Binder mutations against a Pseudomonas phage tail assembly chaperone

The surface covered by the binder centred on a helix and its neighbouring loops in the Pseudomonas phage tail assembly chaperone, with hydrophobic and charged side chains close together. The binder was a helical miniprotein of 67 residues. All structures and binding effects here were computed, and none were measured.

Target: MHISIEKQAFFDGKLGGDRPDDAVEISQAEYRRLFEGRLAGLLVVKEGDTFVLVEPPASAADERAWRDSMLASAVRVRDRHRDQVEIGIDPTLTGEQYKSLMMYLQSLRDWPQSSDYPDASHRPMAPAFLELQGRPV

Starting binder: SPARRYLELLLNGGTSRARQFPAFRDALRELGLDPDVKTPEDYKKLSDETLARIFRTIQRRYRAARQ

In silico complex, binder last:
């Protein structure tokens, strides 16, 4: 298995194929480690003779856009819950889930004021149920 | 899309590669998907939204484990 820093990608081809000129052979153990980091959105950089996983460069503009998008999505879920309760149908969220949603909304509103902002690795964590319910297919 | 680009990364050079990774399997289970039922072709058919959910779940779990 080879890694290309320039392409941020892995190549399992023969020498002289479509493999980039900067590709370097890595062990299977290193491949698994680095691939998992790339799955998580990290970048691979070379420090000395080793490959390390780093967070992408922080951007306040990008991080605000991310926060605004997540906040808008969470507000739609909140409004749906409130509408369900008001018309007297069984809400999709439990009371515990709704409380967690409201705490998440507050954490998103506070995120730009955090000392960790705009570091994406310290973003407020969405409740797990939000990943399943608040998104169109 | 970012989610589709990550799928292309996962399938580069292998159809079952991502399925072997614990982080990807755990993300599927958290989202109510059975990682042992889906074939590589089934992953290609996932919507961009479902893929985005999978990758955000992986990211969250990866960071929690390293904190």
């Amino acid at each position: 298995m080879h890694i290309s820093i320039e392409k941020q990608a892995f190549f399992d081809g023969k020498l002289g194929g479509d493999r980039p000129d900067d590709a370097v052979e890595i062990s299977q153990a290193e491949y698994r480690r680095l691939f998992e980091g790339r799955l998580a959105g990290l970048l691979v950089v070379k420090e000395g003779d080793t490959f390390v996983l780093v967070e992408p460069p922080a951007s306040a503009a990008d991080e605000r856009a991310w926060r605004d998008s997540m906040l808008a999505s969470a507000v739609r879920v909140r409004d749906r819950h409130r509408d369900q309760v008001e018309i007297g149908i069984d809400p999709t969220l439990t009371g515990e889930q709704y409380k967690s949603l409201m705490m998440y909304l507050q954490s998103l509103r506070d995120w730009p004021q955090s000392s960790d902002y705009p570091d994406a690795s310290h973003r407020p964590m969405a409740p797990a149920f939000l990943e399943l319910q608040g998104r169109p297919v | 899309s970012p989610a589709r680009r990550y799928l292309e990364l996962l399938l580069n050079g292998g159809t079952s590669r991502a399925r072997q990774f614990p982080a990807f399997r755990d993300a599927l289970r958290e989202l109510g998907l059975d990682p042992d039922v889906k074939t590589p072709e089934d992953y290609k058919k996932l919507s961009d939204e479902t893929l985005a959910r999978i990758f955000r779940t992986i990211q969250r779990r990866y960071r929690a484990a390293r904190q």

Each step mutated the best design so far, called the reference, and was compared with it. Residues belong to the binder unless marked as the target's.

When E30A/F55S was applied to the starting binder, predicted binding weakened. E30 had made no steady contact, and F55 had only grazed target L39. The variant could not be placed reliably, and those sparse contacts did little to explain the loss.

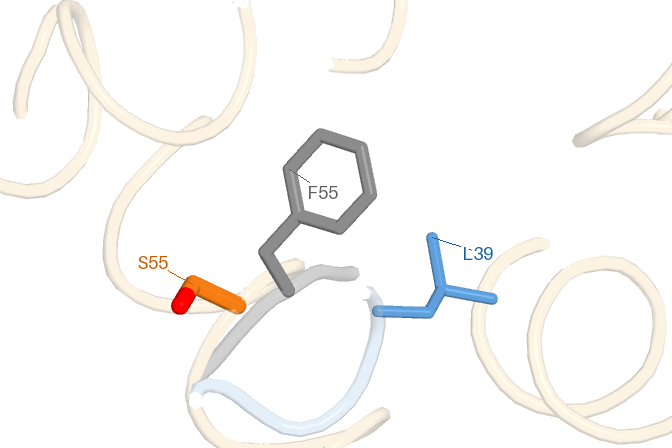
F55S beside target L39, with the old side chain gray, the new one orange and target residues blue. These views use one predicted model apiece and draw its polar contacts as dashes; only those that persist from model to model count as bonds in the text.

With F21L/A23D, the complex was predicted to form far less readily, and no dependable pose emerged. The loop residue F21 had rested against target R32, F35 and E36, while A23 in helix 2 brushed E36. Losing the ring or bringing two acids together could each have been responsible.

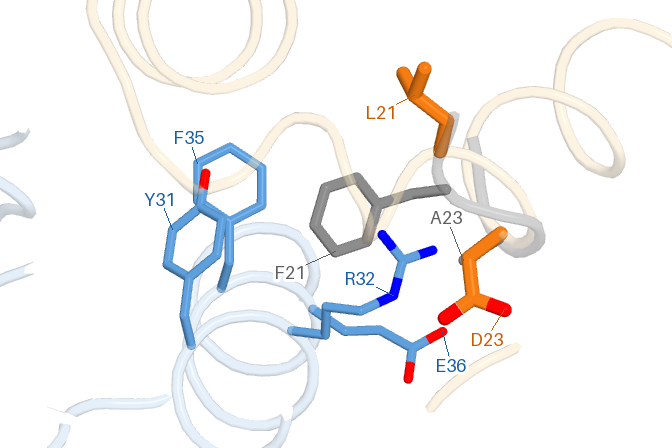
F21L/A23D overlaid on the earlier pose, near target Y31, R32, F35 and E36.

Variant L9Q/R56T gave a predicted affinity gain and became the reference. In helix 1, L9 had leaned on target R38, whereas Q9 hydrogen-bonded to it. In helix 4, R56 had sat near the like-charged target R135, whereas T56 hydrogen-bonded to target W66. R53 also escaped R135, and new contacts joined Y6 to target G41 and E49 to target S69. Less repulsion and better polar pairing probably helped, though neither mutation was isolated.

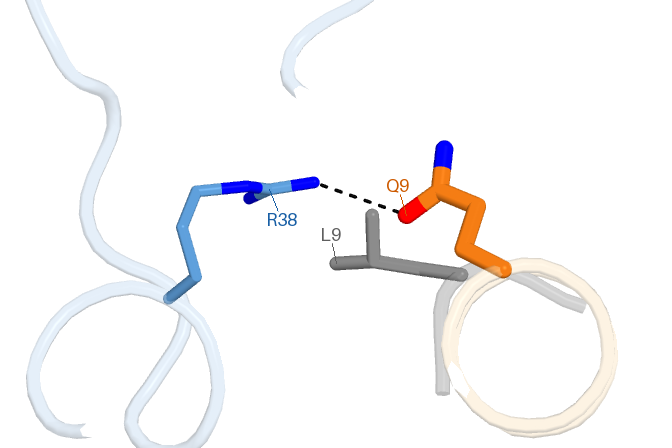
L9Q beside target R38, with the old binder overlaid on the new pose.

D48T/T56F was expected to make the binder stick far less tightly, and its placement was uncertain. D48 had only skimmed target S69. Phenylalanine lacks the hydroxyl that linked T56 to target W66, and its bulk may also have been hard to accommodate.

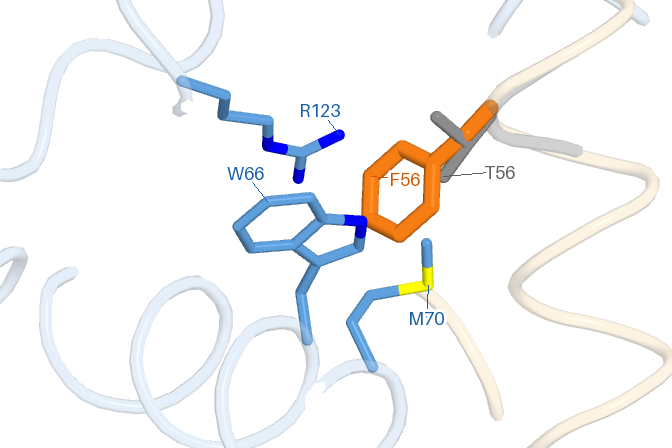
T56F overlaid on the earlier pose, near target W66, M70 and R123.

The binder with R5A/Y62K fell far below the reference in predicted binding and had no trustworthy pose. R5 had formed a salt bridge with target D62, and Y62 in helix 4 had lain across target E36, G37, A40 and L42. The pair removed both a charge partner and a broad aromatic surface, so either could have mattered.

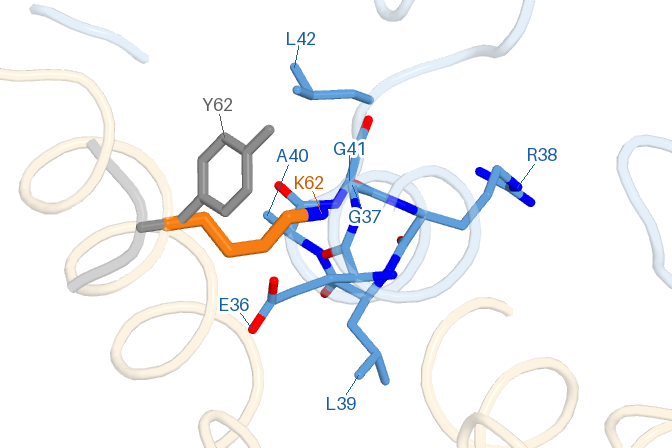
Y62K overlaid on the earlier pose, along target E36 to L42.

R17E/F21R was likely very detrimental to binding. In the loop, R17 had touched target M1 and paired with target D12, while E17 hydrogen-bonded to target Y31 instead. R21 kept the contacts of F21 with target F35 and L39 but brought a positive charge near target R32. A lost salt bridge and a charge beside a hydrophobic patch plausibly outweighed the new bond.

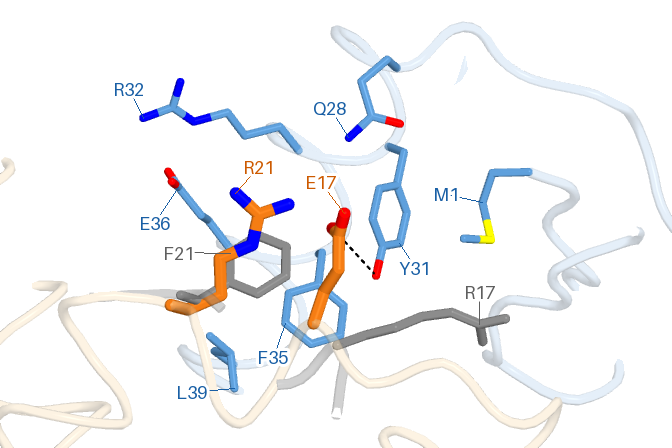
R17E/F21R among target M1, Y31, R32, F35 and L39.

When R29H/Q59E was applied, modelled binding weakened sharply and the pose became unreliable. R29 in helix 2 had no lasting contact, and Q59 in helix 4 only approached target A40 and R123. Both mutations made the binder less positive, but the contacts offered no clear cause.

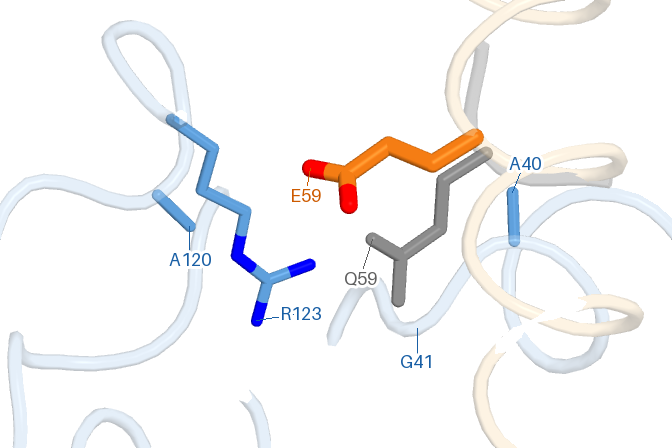
Q59E overlaid on the earlier pose, near target A40, G41, A120 and R123.

With R29D/E49Y, the complex was expected to form much less readily. Position 29 still had no steady partner. E49 in helix 4 had touched target S69 and A72 and formed a salt bridge with target R76. In a shifted pose, Y49 lay against target M70, S73 and L130, and P2 lost target D62. The new packing apparently could not make up for what was displaced.

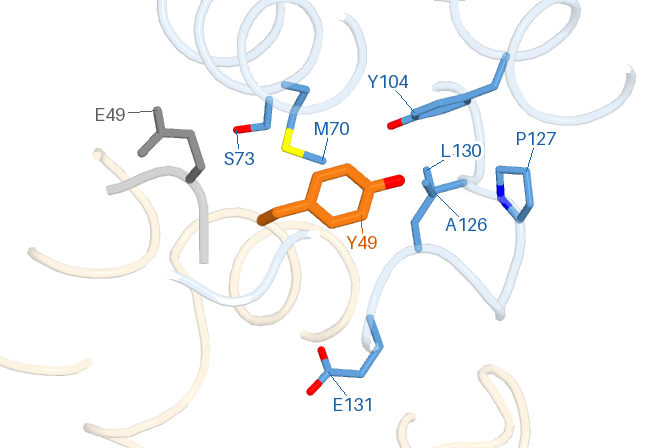
E49Y near target M70, S73, L130 and E131.

Variant Q9D showed a predicted affinity loss. The hydrogen bond from Q9 to target R38 vanished, as did the salt bridge from R5 to target D62. Aspartate might seem a natural partner for arginine, but D9 made no steady contact, perhaps because it was too short.

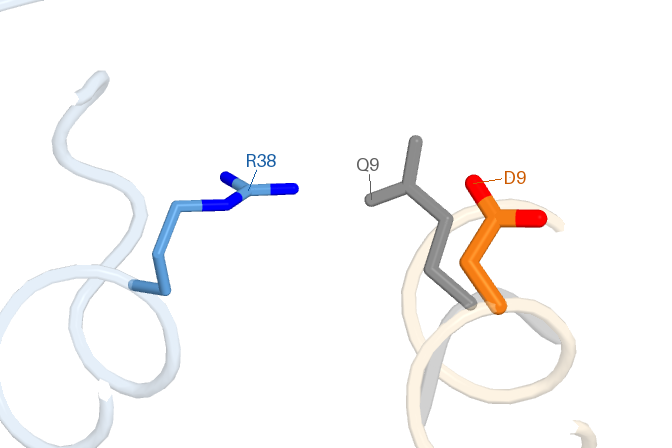
Q9D beside target R38.

Put simply, Q59R made the binder stick more tightly in the prediction, and it was carried forward. Where Q59 had scarcely met target A40 and R123, the longer, positive R59 reached target E55 and formed a salt bridge. That attraction seemingly outweighed the nearby like charge of R123.

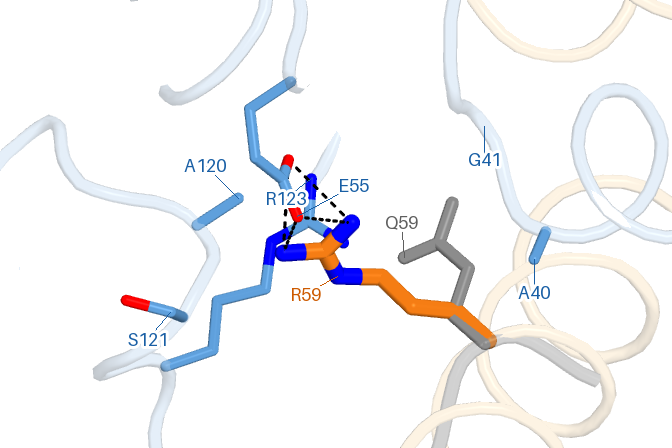
Q59R near target A40, E55 and R123.

The binder with P2Y/L31T was predicted to underperform the reference. P2, at the start of helix 1, had nestled against target D62 and A65, but Y2 only grazed target W66. T31 lost the contact that L31 in helix 2 had made with target E131. The pose moved, and R5 and T56 lost their polar bonds, suggesting a disturbance well beyond the mutated sites.

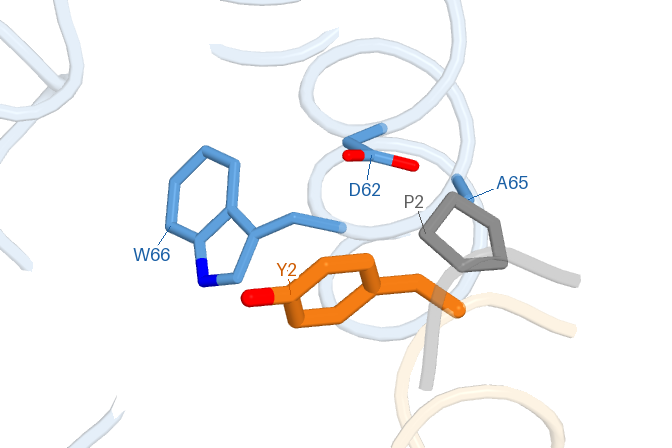
P2Y near target D62, A65 and W66.

T15R/R17H was likely to harm binding greatly. T15 in the loop had lacked a steady partner, whereas R15 touched target F11 and G17 and hydrogen-bonded to the backbone of target D18. Position 17 made only faint contacts before and after, and R53 gained a salt bridge to target E131. These apparently favorable contacts left the loss unexplained.

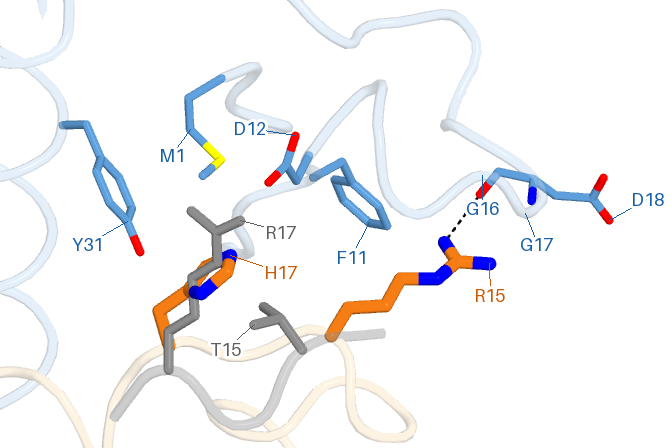
T15R/R17H near target F11, G17, D18 and Y31.

When Y6R/N12M was applied, predicted binding strengthened, and this design became the reference. In helix 1, Y6 had hydrogen-bonded to the backbone of target R38 and G41. R6 bonded to the backbone of target L39 instead and still touched G41. N12 had skimmed target A9 and F11, while M12 settled against both and against target K7. R17 also gained target Y31, and F55 closed on target L39. Fuller packing may explain the gain, but the two mutations could not be separated.

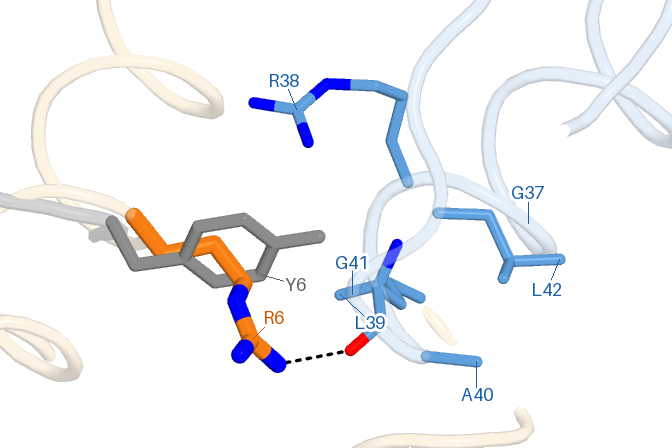
Y6R along target G37 to L42.

With R6F/M12N, the complex was predicted to form far less readily. F6 lay against target R38 and L39 but could not donate the hydrogen bond that R6 had made. N12 left target K7, A9 and F11 and merely brushed target L15. The binder shifted, bringing L10 and L11 onto target F10 while P2 and R5 lost target D62, apparently a poor exchange.

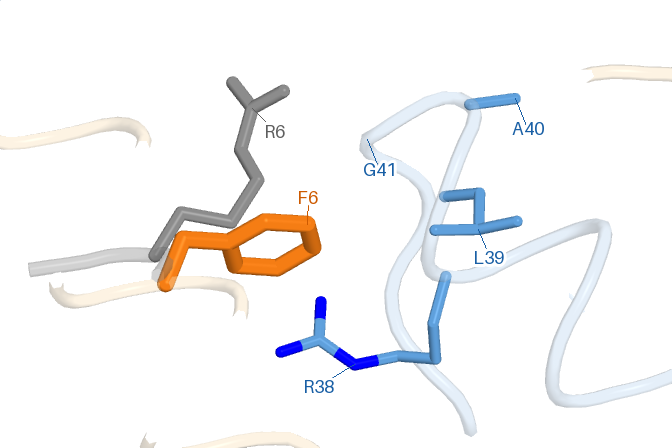
R6F beside target R38, L39, A40 and G41.

Variant L31M/R63Y gave roughly equal predicted affinity and was not kept. Position 31 traded its contact with target E131 for a backbone hydrogen bond with target G134. Near the end of helix 4, the salt bridge from R63 to target E55 became a hydrogen bond from Y63. Keeping a polar link to E55 may have been enough.

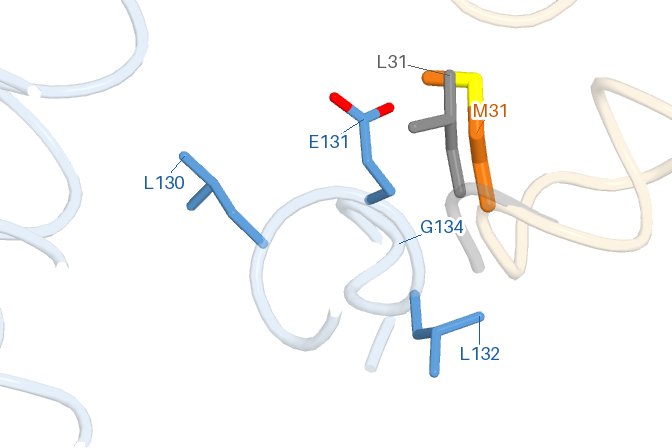
L31M near target L130, E131, L132 and G134.

P2R alone was expected to make the binder stick much less tightly. R2 touched target D62 without forming a salt bridge and lost the proline's contact with target A65. R5 lost its bridge to D62, and R6 its bond to target L39. The compact, rigid proline probably helped seat helix 1 for those interactions.

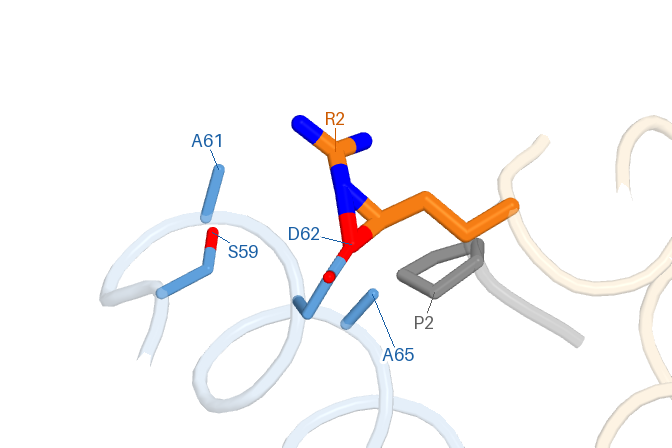
P2R near target S59, A61, D62 and A65.

The binder with L10M/I58Y trailed the reference badly in predicted binding. L10 in helix 1 had fitted against target F35, R38 and L39, but M10 kept only L39. Y58 in helix 4 retained the contacts of I58 with target L39 and A40 and added a hydrogen bond to the backbone of target E36. However, the pose shifted and Q9 lost target R38, suggesting that this patch was sensitive to side-chain shape.

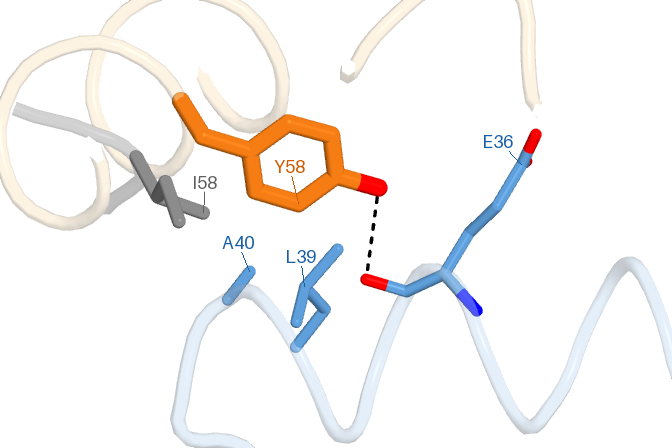
I58Y beside target E36, L39 and A40.

P2A/R60M was likely highly detrimental to binding. A2 hardly reached target D62 and lost target A65. In helix 4, the salt bridge from R60 to target E131 gave way to nonpolar contact between M60 and target M125. R6 again lost its backbone bond. The result fitted a preference for proline at position 2, though the missing bridge may have contributed.

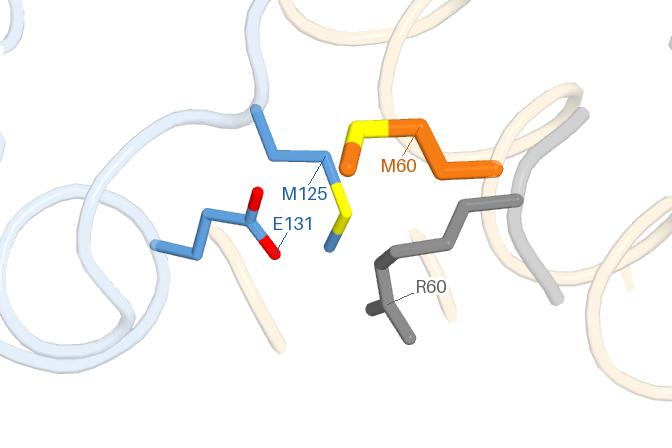
R60M near target M125 and E131.

When M12Q/F24I was applied, predicted binding stayed about the same, and the reference was retained. Q12 preserved the contacts of M12 with target A9 and F11 and hydrogen-bonded to the backbone of target K7. In helix 2, I24 touched target L39 as F24 had. Similar reach and coverage probably made the pair tolerable, although R17 lost target M1 and Y31.

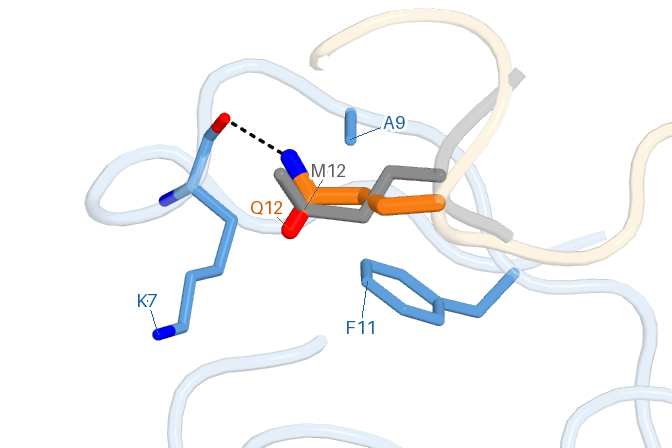
M12Q beside target K7, A9 and F11.

The best design overall carried Y6R/L9Q/N12M/R56T/Q59R. It was predicted to bind far better than the starting binder, and its interface was modelled with confidence.

Final binder: SPARRRLEQLLMGGTSRARQFPAFRDALRELGLDPDVKTPEDYKKLSDETLARIFTTIRRRYRAARQ

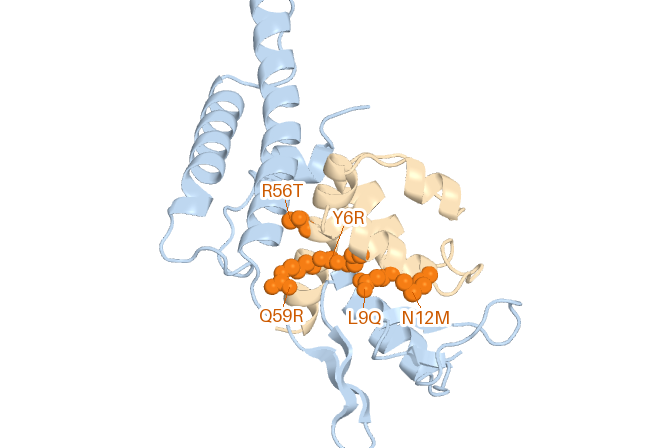
The final complex, with the target pale blue, the binder pale orange and side chains that differ from the start as orange spheres.

The predictions favored hydrophobic cover over target F35, L39 and A40, supplied by L10, F21, F24, F55, I58 and Y62. Along helix 1, they favored proline at position 2, a hydrogen-bond donor at 6, glutamine at 9 for target R38, and a long side chain such as methionine or glutamine at 12. A small polar residue at 56 suited target W66. Salt bridges surrounded this core, joining R5 to target D62, E49 to target R76, R59 to target E55 and R60 to target E131, while position 63 tolerated either arginine or tyrosine.

The clearest things to avoid, each tested alone, were arginine at 2 and aspartate at 9. Paired mutations also argued, less directly, against replacing the rings at 21 and 62, putting bulky aromatics at 49, 56 or 58, and placing positive charges beside target R32 or R135. New contacts seldom compensated in the predictions when existing ones were disrupted, and every variant that shifted the final binding arrangement or its precursors away from the reference pose fared poorly.